# Mutating a minibinder against a PPC domain-containing protein

The target is a PPC domain-containing protein: MKPTVEVTSQPIEKGKAPGMQVQLLSESHGRKEYAVIFSKGDEAFSGLNEFAEKFHVTSAHFTAIGALRGATLASFSPERKMYKKIPVEGQLEVASLLGDIALFNGKPVVHTHMVVGLPDGTARGGHVLEAHVWPTLEVMVTVESNAMRKSLDPETGLSLIDPSLANKEEK

The starting minibinder is: MILDSEEAIYAYFERVVTLLENDLFSGQPITMRANGGEPRVISGKTEESLDILIDFLREIGLDDLAERVEALK

Predicted structure:
């Protein structure tokens, strides 16, 4: 008997953004502003996860502009309670990239959405699974001093930001 | 995403296990379900995540991969 298996995302591999460079722009009262710059050939979602782990980020939000040589987006289907992958090929203009970082089970989780413009001027948007940088992606990250935490929503299977956990140590 | 063949299911979880074995799995969680059941979440190479993954892999019949994960404990 063959099982039906559903997954929300691809596993994220470390080390796919070797060209990532981080510059601290300002710091005040525990709040930090970073420029996280990706180079040709970097995969930025892998890199953002690596940034979050390396810098021990417990809460952040970010925006970016740049260009990509391809991306994999996703769209959540409420009926299937699953993401549908949307591969986008070609040279893409990042018209909007937004995200946040919060803790799930004590580890930082990066959540990113973007809209890309295609060469013919059309656009595609969605949840970001992969962003293959060419020639640059410039991410401005605001790291907050107080942690933000996620909990599992059993209905959707997604980890969602849960302000009721603001006083917890590890969840 | 529905993994709708034995090959796709095996390939997905073999990649997960390989990343864990090589310490390349990021902390980005993945959520998985079998037969429309309860969601289960793993987030890295921790005792809790390894136990969850072992149970899931055995439930869906991928005992060889479950044994590889057990070896990481």
């Amino acid at each position: 008997m063959k099982p039906t298996v559903e997954v929300t995302s691809q596993p994220i591999e470390k080390g796919k953004a070797p060209g990532m460079q981080v510059q601290l722009l300002s710091e005040s009262h525990g709040r930090k502003e970073y420029a996280v710059i990706f180079s040709k050939g970097d995969e930025a979602f892998s890199g953002l996860n690596e940034f979050a782990e390396k810098f021990h980020v417990t809460s952040a939000h970010f925006t970016a502009i740049g260009a990509l040589r391809g991306a994999t987006l996703a769209s959540f289907s409420p009926e299937r309670k699953m993401y549908k992958k949307i591969p986008v090929e070609g040279q893409l203009e990042v018209a909007s990239l937004l995200g946040d970082i919060a803790l799930f089970n004590g580890k930082p989780v990066v959540h990113t959405h973007m809209v890309v413009g295609l060469p013919d001027g059309t656009a595609r948007g969605g949840h970001v699974l992969e962003a293959h940088v060419w020639p640059t992606l410039e991410v401005m990250v605001t790291v907050e001093s107080n942690a933000m935490r996620k909990s599992l929503d059993p209905e959707t299977g997604l980890s969602l930001i849960d302000p009721s956990l603001a006083n917890k140590e590890e969840k | 995403m529905i993994l709708d063949s034995e090959e796709a299911i095996y390939a997905y979880f073999e990649r997960v296990v390989t990343l864990l074995e090589n310490d390349l799995f990021s902390g980005q969680p993945i959520t998985m379900r079998a037969n429309g059941g309860e969601p289960r979440v793993i987030s890295g190479k921790t005792e809790e995540s390894l136990d969850i993954l072992i149970d899931f892999l055995r439930e869906i019949g991928l005992d060889d991969l479950a044994e590889r994960v057990e070896a990481l404990k």

All structures and mutation effects described here come from computational predictions, not from measurements.

## L19N

Leu19, on the binder's first helix, rests against the target's Pro11 and Glu13. What happens when it becomes asparagine?

Predicted binding is greatly reduced, so the starting sequence remains the working design. The mutant cannot be placed reliably on the target, but a polar amide is probably a poor partner for the nonpolar proline ring.

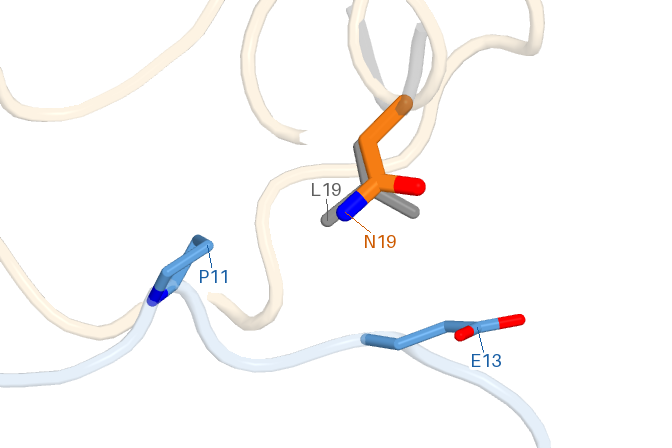
L19N, overlaid on the earlier design's pose, with the old side chain in gray, the new one in orange and target Pro11 and Glu13 in blue. The close-ups each come from a single predicted structure, whose polar contacts are dashed; only those that persist from model to model count as bonds in the text.

## I30L

Ile30, in the binder's first strand, only grazes the target from Thr8 to Pro11. Does leucine, its isomer, make a difference?

Predicted binding is essentially unchanged, and Ile30 stays. Leucine settles against target Pro11, apparently too small a gain to matter.

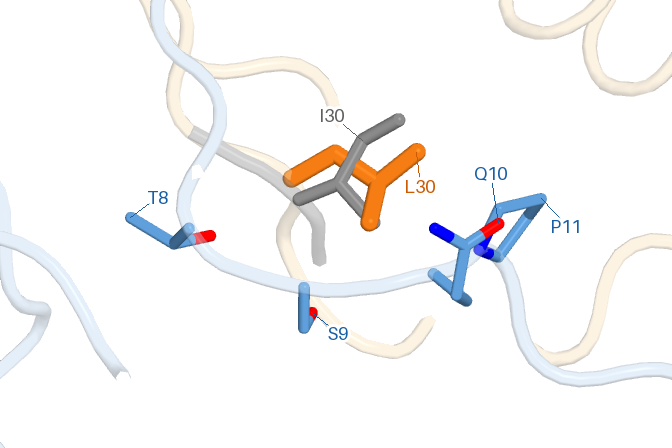
I30L beside target Thr8, Ser9, Gln10 and Pro11.

## F13L

The binder's first helix sets Phe13 against target Val5. How does a smaller leucine fare?

The predicted effect is neutral, and the mutation is not kept. Leu13 makes no lasting contact, and binder Ile60 also loses Val5, which suggests that this valine can spare some of its partners.

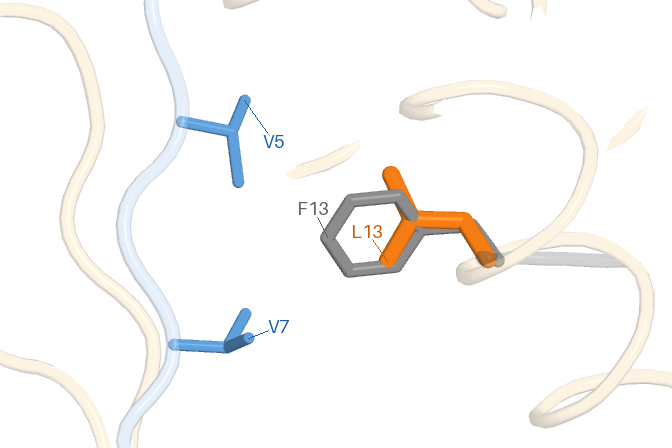
F13L with target Val5 and Val7.

## S26W

Binder loop residue Ser26 touches target Ile12 and hydrogen-bonds to its backbone through both main chain and side chain. What does tryptophan do here?

This mutant is expected to be a weaker binder and is dropped. Trp26 keeps the main-chain bond and reaches target Lys14, Asn49, Glu50 and Glu53. However, the serine hydroxyl's bond disappears, as does one from binder Gly27 to target Glu53, and these may be worth more than the added surface.

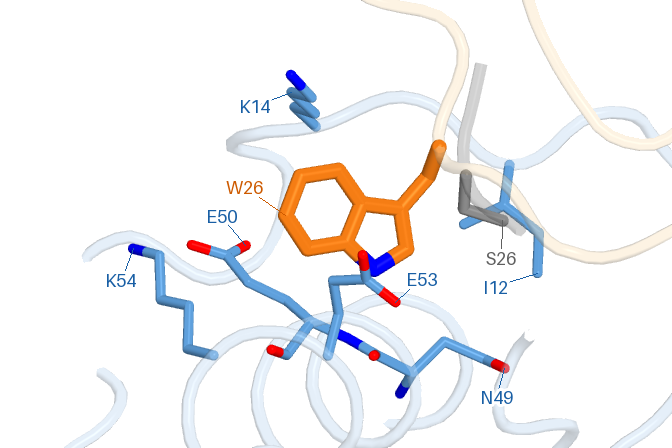
S26W among target Ile12, Lys14, Asn49, Glu50, Glu53 and Lys54.

## L24I

In the same binder loop, Leu24 forms a backbone hydrogen bond with target Lys14. Can isoleucine take its place?

Predicted binding is reduced, so leucine stays. Ile24 keeps the bond and adds contact with target Glu13, leaving the loss unexplained by contacts. Branching next to the backbone may strain the loop.

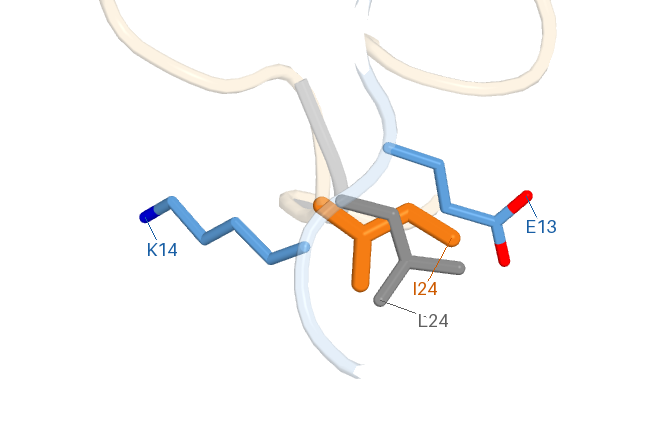
L24I next to target Glu13 and Lys14.

## P29A

Further along the binder loop, Pro29 lies against target Phe104 and Val109. What follows from trading its ring for alanine?

Predicted binding holds level, and proline is retained. Ala29 touches only Phe104, but binder Gln28 picks up Val109, perhaps compensating.

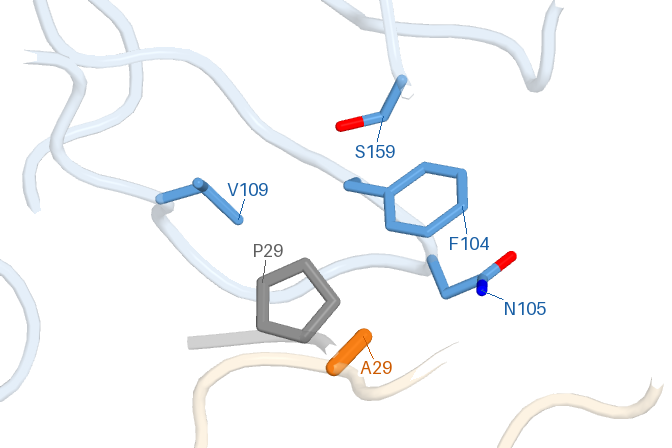
P29A with target Phe104, Asn105, Val109 and Ser159.

## Y12D

From the binder's first helix, Tyr12 contacts target Val7, Gln10 and Pro11 and hydrogen-bonds to the Ser9 backbone. How does aspartate compare?

The predicted effect is negative, and the mutant is set aside. Asp12 merely brushes Val7, which also loses its packing with binder Met1 and Leu3. A short carboxylate probably cannot cover this surface or donate the bond that tyrosine's hydroxyl can.

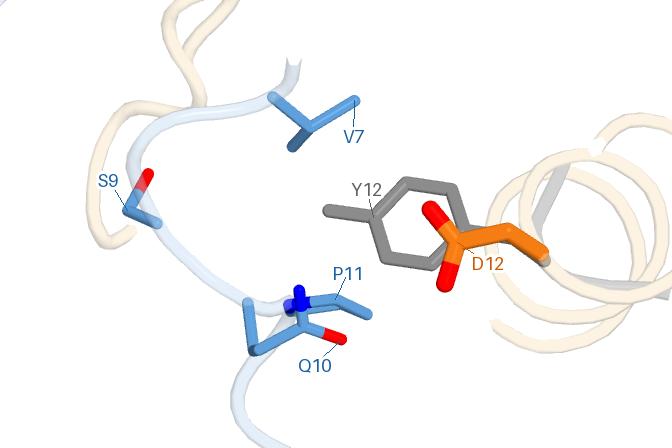
Y12D facing target Val7, Ser9, Gln10 and Pro11.

## V41S

Val41, in the binder's second strand, meets target Phe104 and Leu152. Does a small, polar serine change the picture?

The mutant is expected to bind about as well, and Val41 remains. Ser41 only skims target Phe104 and Asn105, so hydrophobic packing from this position seems dispensable.

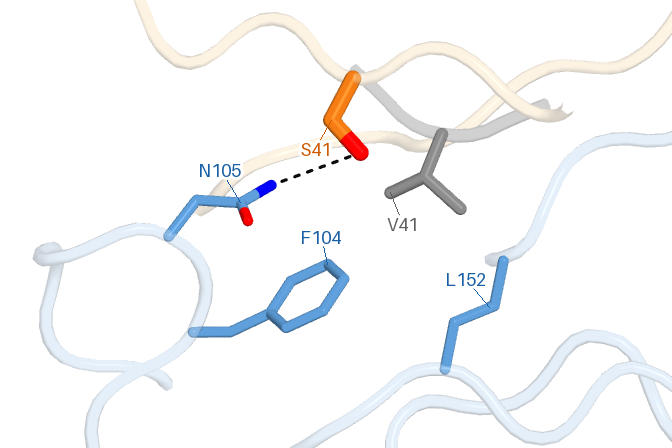
V41S near target Phe104, Asn105 and Leu152.

## G27K

The backbone of binder loop residue Gly27 hydrogen-bonds to target Glu53. What comes of placing lysine near that acid?

Predicted binding is reduced, and glycine is kept. Lys27 touches Glu53 without forming a salt bridge, while the backbone bond and binder Ser26's side-chain bond to target Ile12 are lost. The loop may need a shape that glycine adopts more easily.

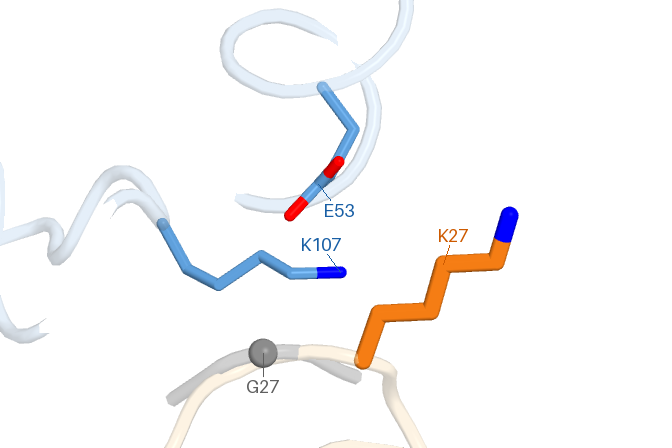
G27K with target Glu53 and Lys107.

## F25L/F56L

Binder Phe25, in the loop, touches target Pro11, while Phe56, on the binder's second helix, touches target Val5. What if both become leucine?

Together they leave predicted binding about the same, and neither is adopted. Leu25 still meets Pro11, whereas Leu56 has no stable target contact. New packing by binder Ile9 and Ile30 may offset the losses.

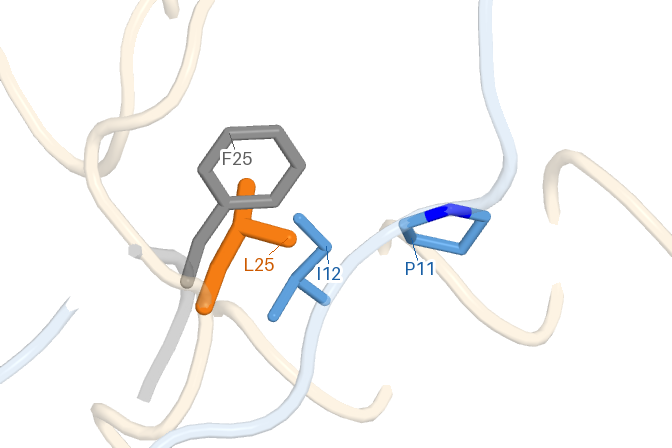
F25L beside target Pro11 and Ile12.

## V16I

Val16, on the binder's first helix, also sits against target Pro11. Does isoleucine's extra carbon matter?

The predicted effect is negligible, so the working design stands. Ile16 makes the same contact, suggesting that valine already supplies enough nonpolar surface.

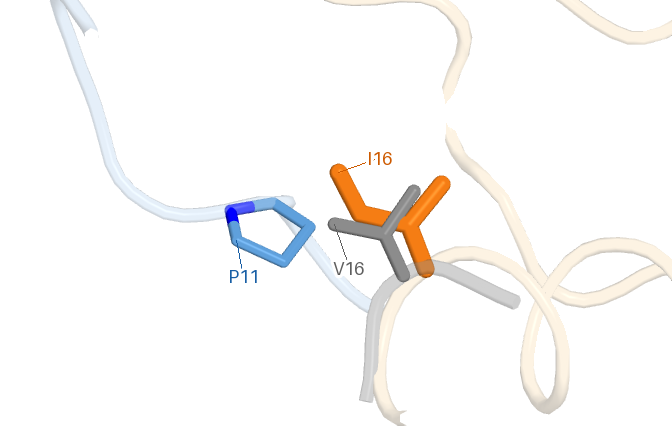
V16I against target Pro11.

## Y12A

Binder Tyr12 spans target Val7, Ser9, Gln10 and Pro11. How does uncharged alanine do in its place?

A weaker binder is expected, and tyrosine stays. Ala12 has no persistent contact with the target. Since alanine and aspartate both fall short, losing tyrosine's ring and hydroxyl is a likelier cause than charge alone.

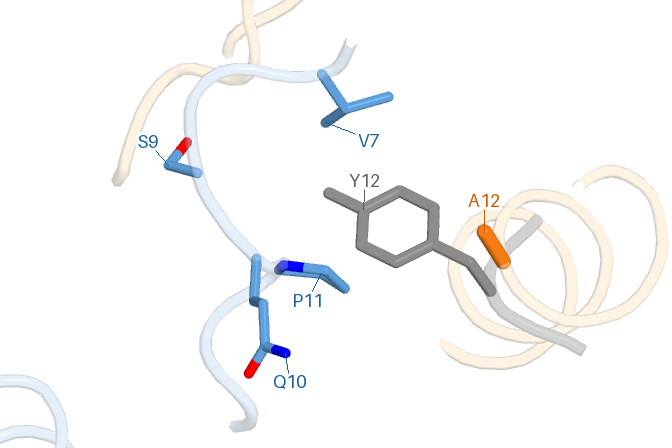
Y12A with target Val7, Ser9, Gln10 and Pro11.

## F25Y/Q28N

In the binder loop, Phe25 touches target Pro11, while Gln28 contacts target Ile12 and Phe45 and bonds to the Val110 backbone. What results from tyrosine at 25 and asparagine at 28?

Predicted binding is improved, and this mutant becomes the working design. Tyr25 stays on Pro11. Asn28 still touches Ile12 and now hydrogen-bonds to target Ser9 and the backbones of Gln10 and Ile12. The shorter amide plausibly fastens the loop to this segment, although neither mutation is tested alone.

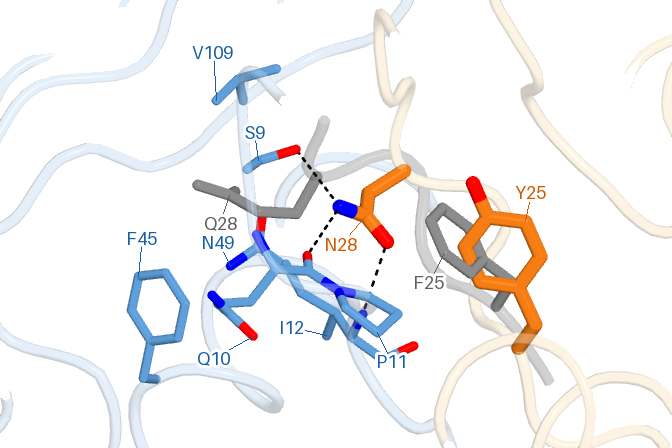
F25Y/Q28N amid target Ser9 to Ile12, Phe45, Asn49 and Val109.

## R33Q

Arg33, in the binder's first strand, pairs backbones with target Glu6 and also leans on it. What is the effect of neutral glutamine?

The predicted effect is positive, and R33Q joins the working design. Gln33 keeps only the backbone bond, while binder Ile2 gains contact with Glu6. These contacts do not clearly explain the gain, but a positive charge appears unnecessary here.

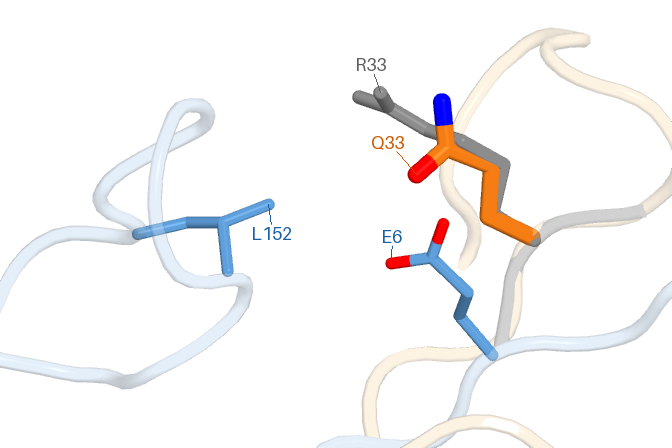
R33Q with target Glu6 and Leu152.

## L24Q

Binder Leu24 now touches target Glu13 as well as bonding to the Lys14 backbone. Would glutamine suit these charged neighbors?

Predicted binding is reduced, and the mutation is discarded. Gln24 keeps those contacts and adds a hydrogen bond to Glu13, but binder Asn28 loses its bond to target Ser9. With isoleucine also unfavorable, leucine may best support the loop's shape.

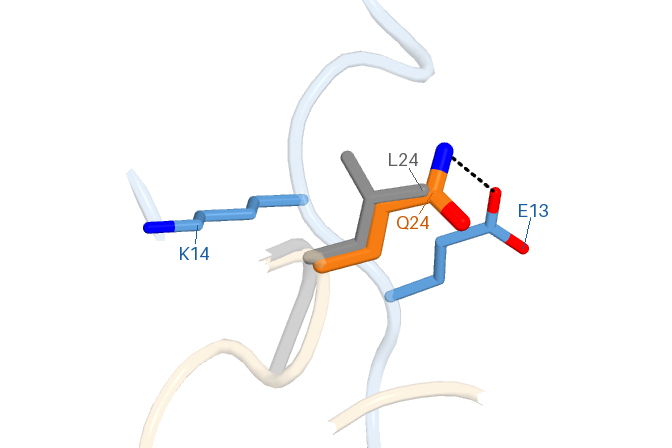
L24Q beside target Glu13 and Lys14.

## T31A

Thr31, in the binder's first strand, lies against target Thr8 and hydrogen-bonds to it through the main chain. What does trimming it to alanine do?

The mutant is expected to be a stronger binder and is carried forward. Ala31 preserves the Thr8 interactions and adds contact with target Phe104, while binder Asp4 reaches target Met82. A methyl group may fit beside the aromatic ring better than threonine's polar branch.

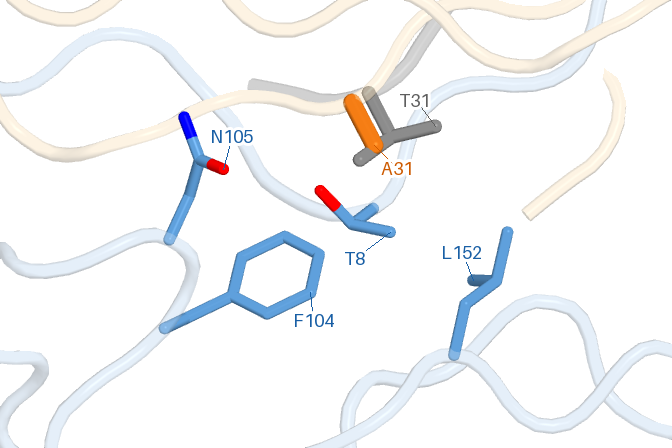
T31A among target Thr8, Phe104, Asn105 and Leu152.

## L3F/D23E

Near the binder's N-terminus, Leu3 pairs backbones with target Val5 and touches Val7, while binder loop residue Asp23 hardly reaches target Lys14. How do phenylalanine at 3 and glutamate at 23 fare?

Predicted binding is about unchanged, and neither is kept. Phe3 contacts both valines but loses the backbone bond, possibly an even trade. Glu23 remains at the fringe of Lys14.

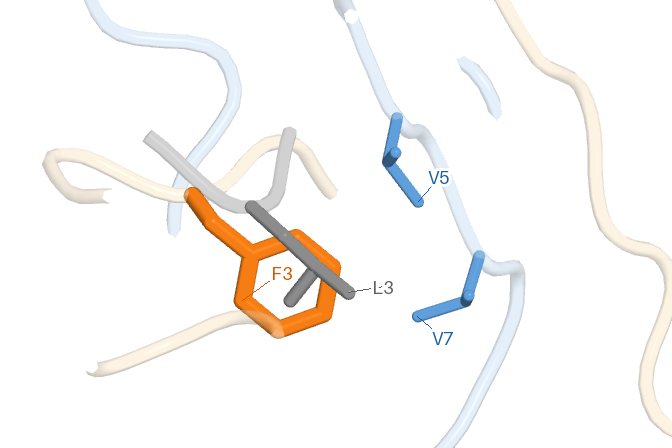
L3F with target Val5 and Val7.

## The final design and what the target favors

The best design carries F25Y/Q28N/T31A/R33Q, and its predicted binding is greatly improved over the start: MILDSEEAIYAYFERVVTLLENDLYSGNPIAMQANGGEPRVISGKTEESLDILIDFLREIGLDDLAERVEALK

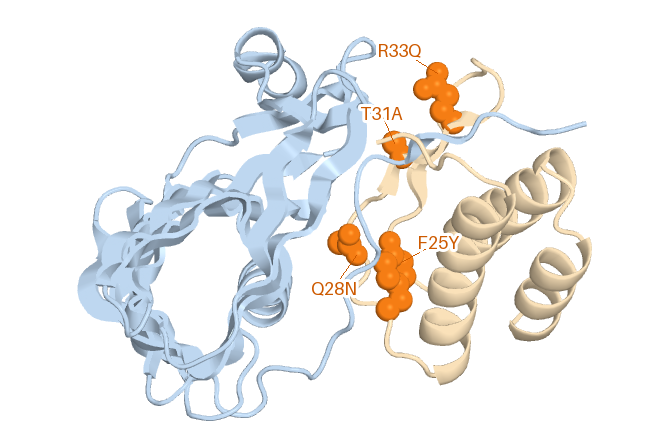
The final complex, with the target in pale blue, the binder in pale orange and the side chains that differ from the start as orange spheres.

The predictions favor a binder that follows the target's N-terminal stretch from Thr4 to Lys14, making backbone hydrogen bonds from binder positions 1, 3, 24, 26, 31, 33 and 35. On the binder's first helix, they favor tyrosine at 12 and nonpolar leucine at 19, both covering target Pro11.

In the binder loop, they favor leucine at 24, a small hydrogen-bonding serine at 26 and glycine at 27, along with the pairing of Tyr25 and the short amide of Asn28. In the first strand, small Ala31 and neutral Gln33 are preferred. Binder positions 13, 16, 29, 30 and 41 tolerate the substitutions tried.

The predictions argue against shrinking Tyr12, making Leu19 polar, replacing Leu24 with isoleucine or glutamine, and putting bulky residues at 26 or 27. Added contact seems to be a poor bargain when it costs the loop its existing hydrogen bonds.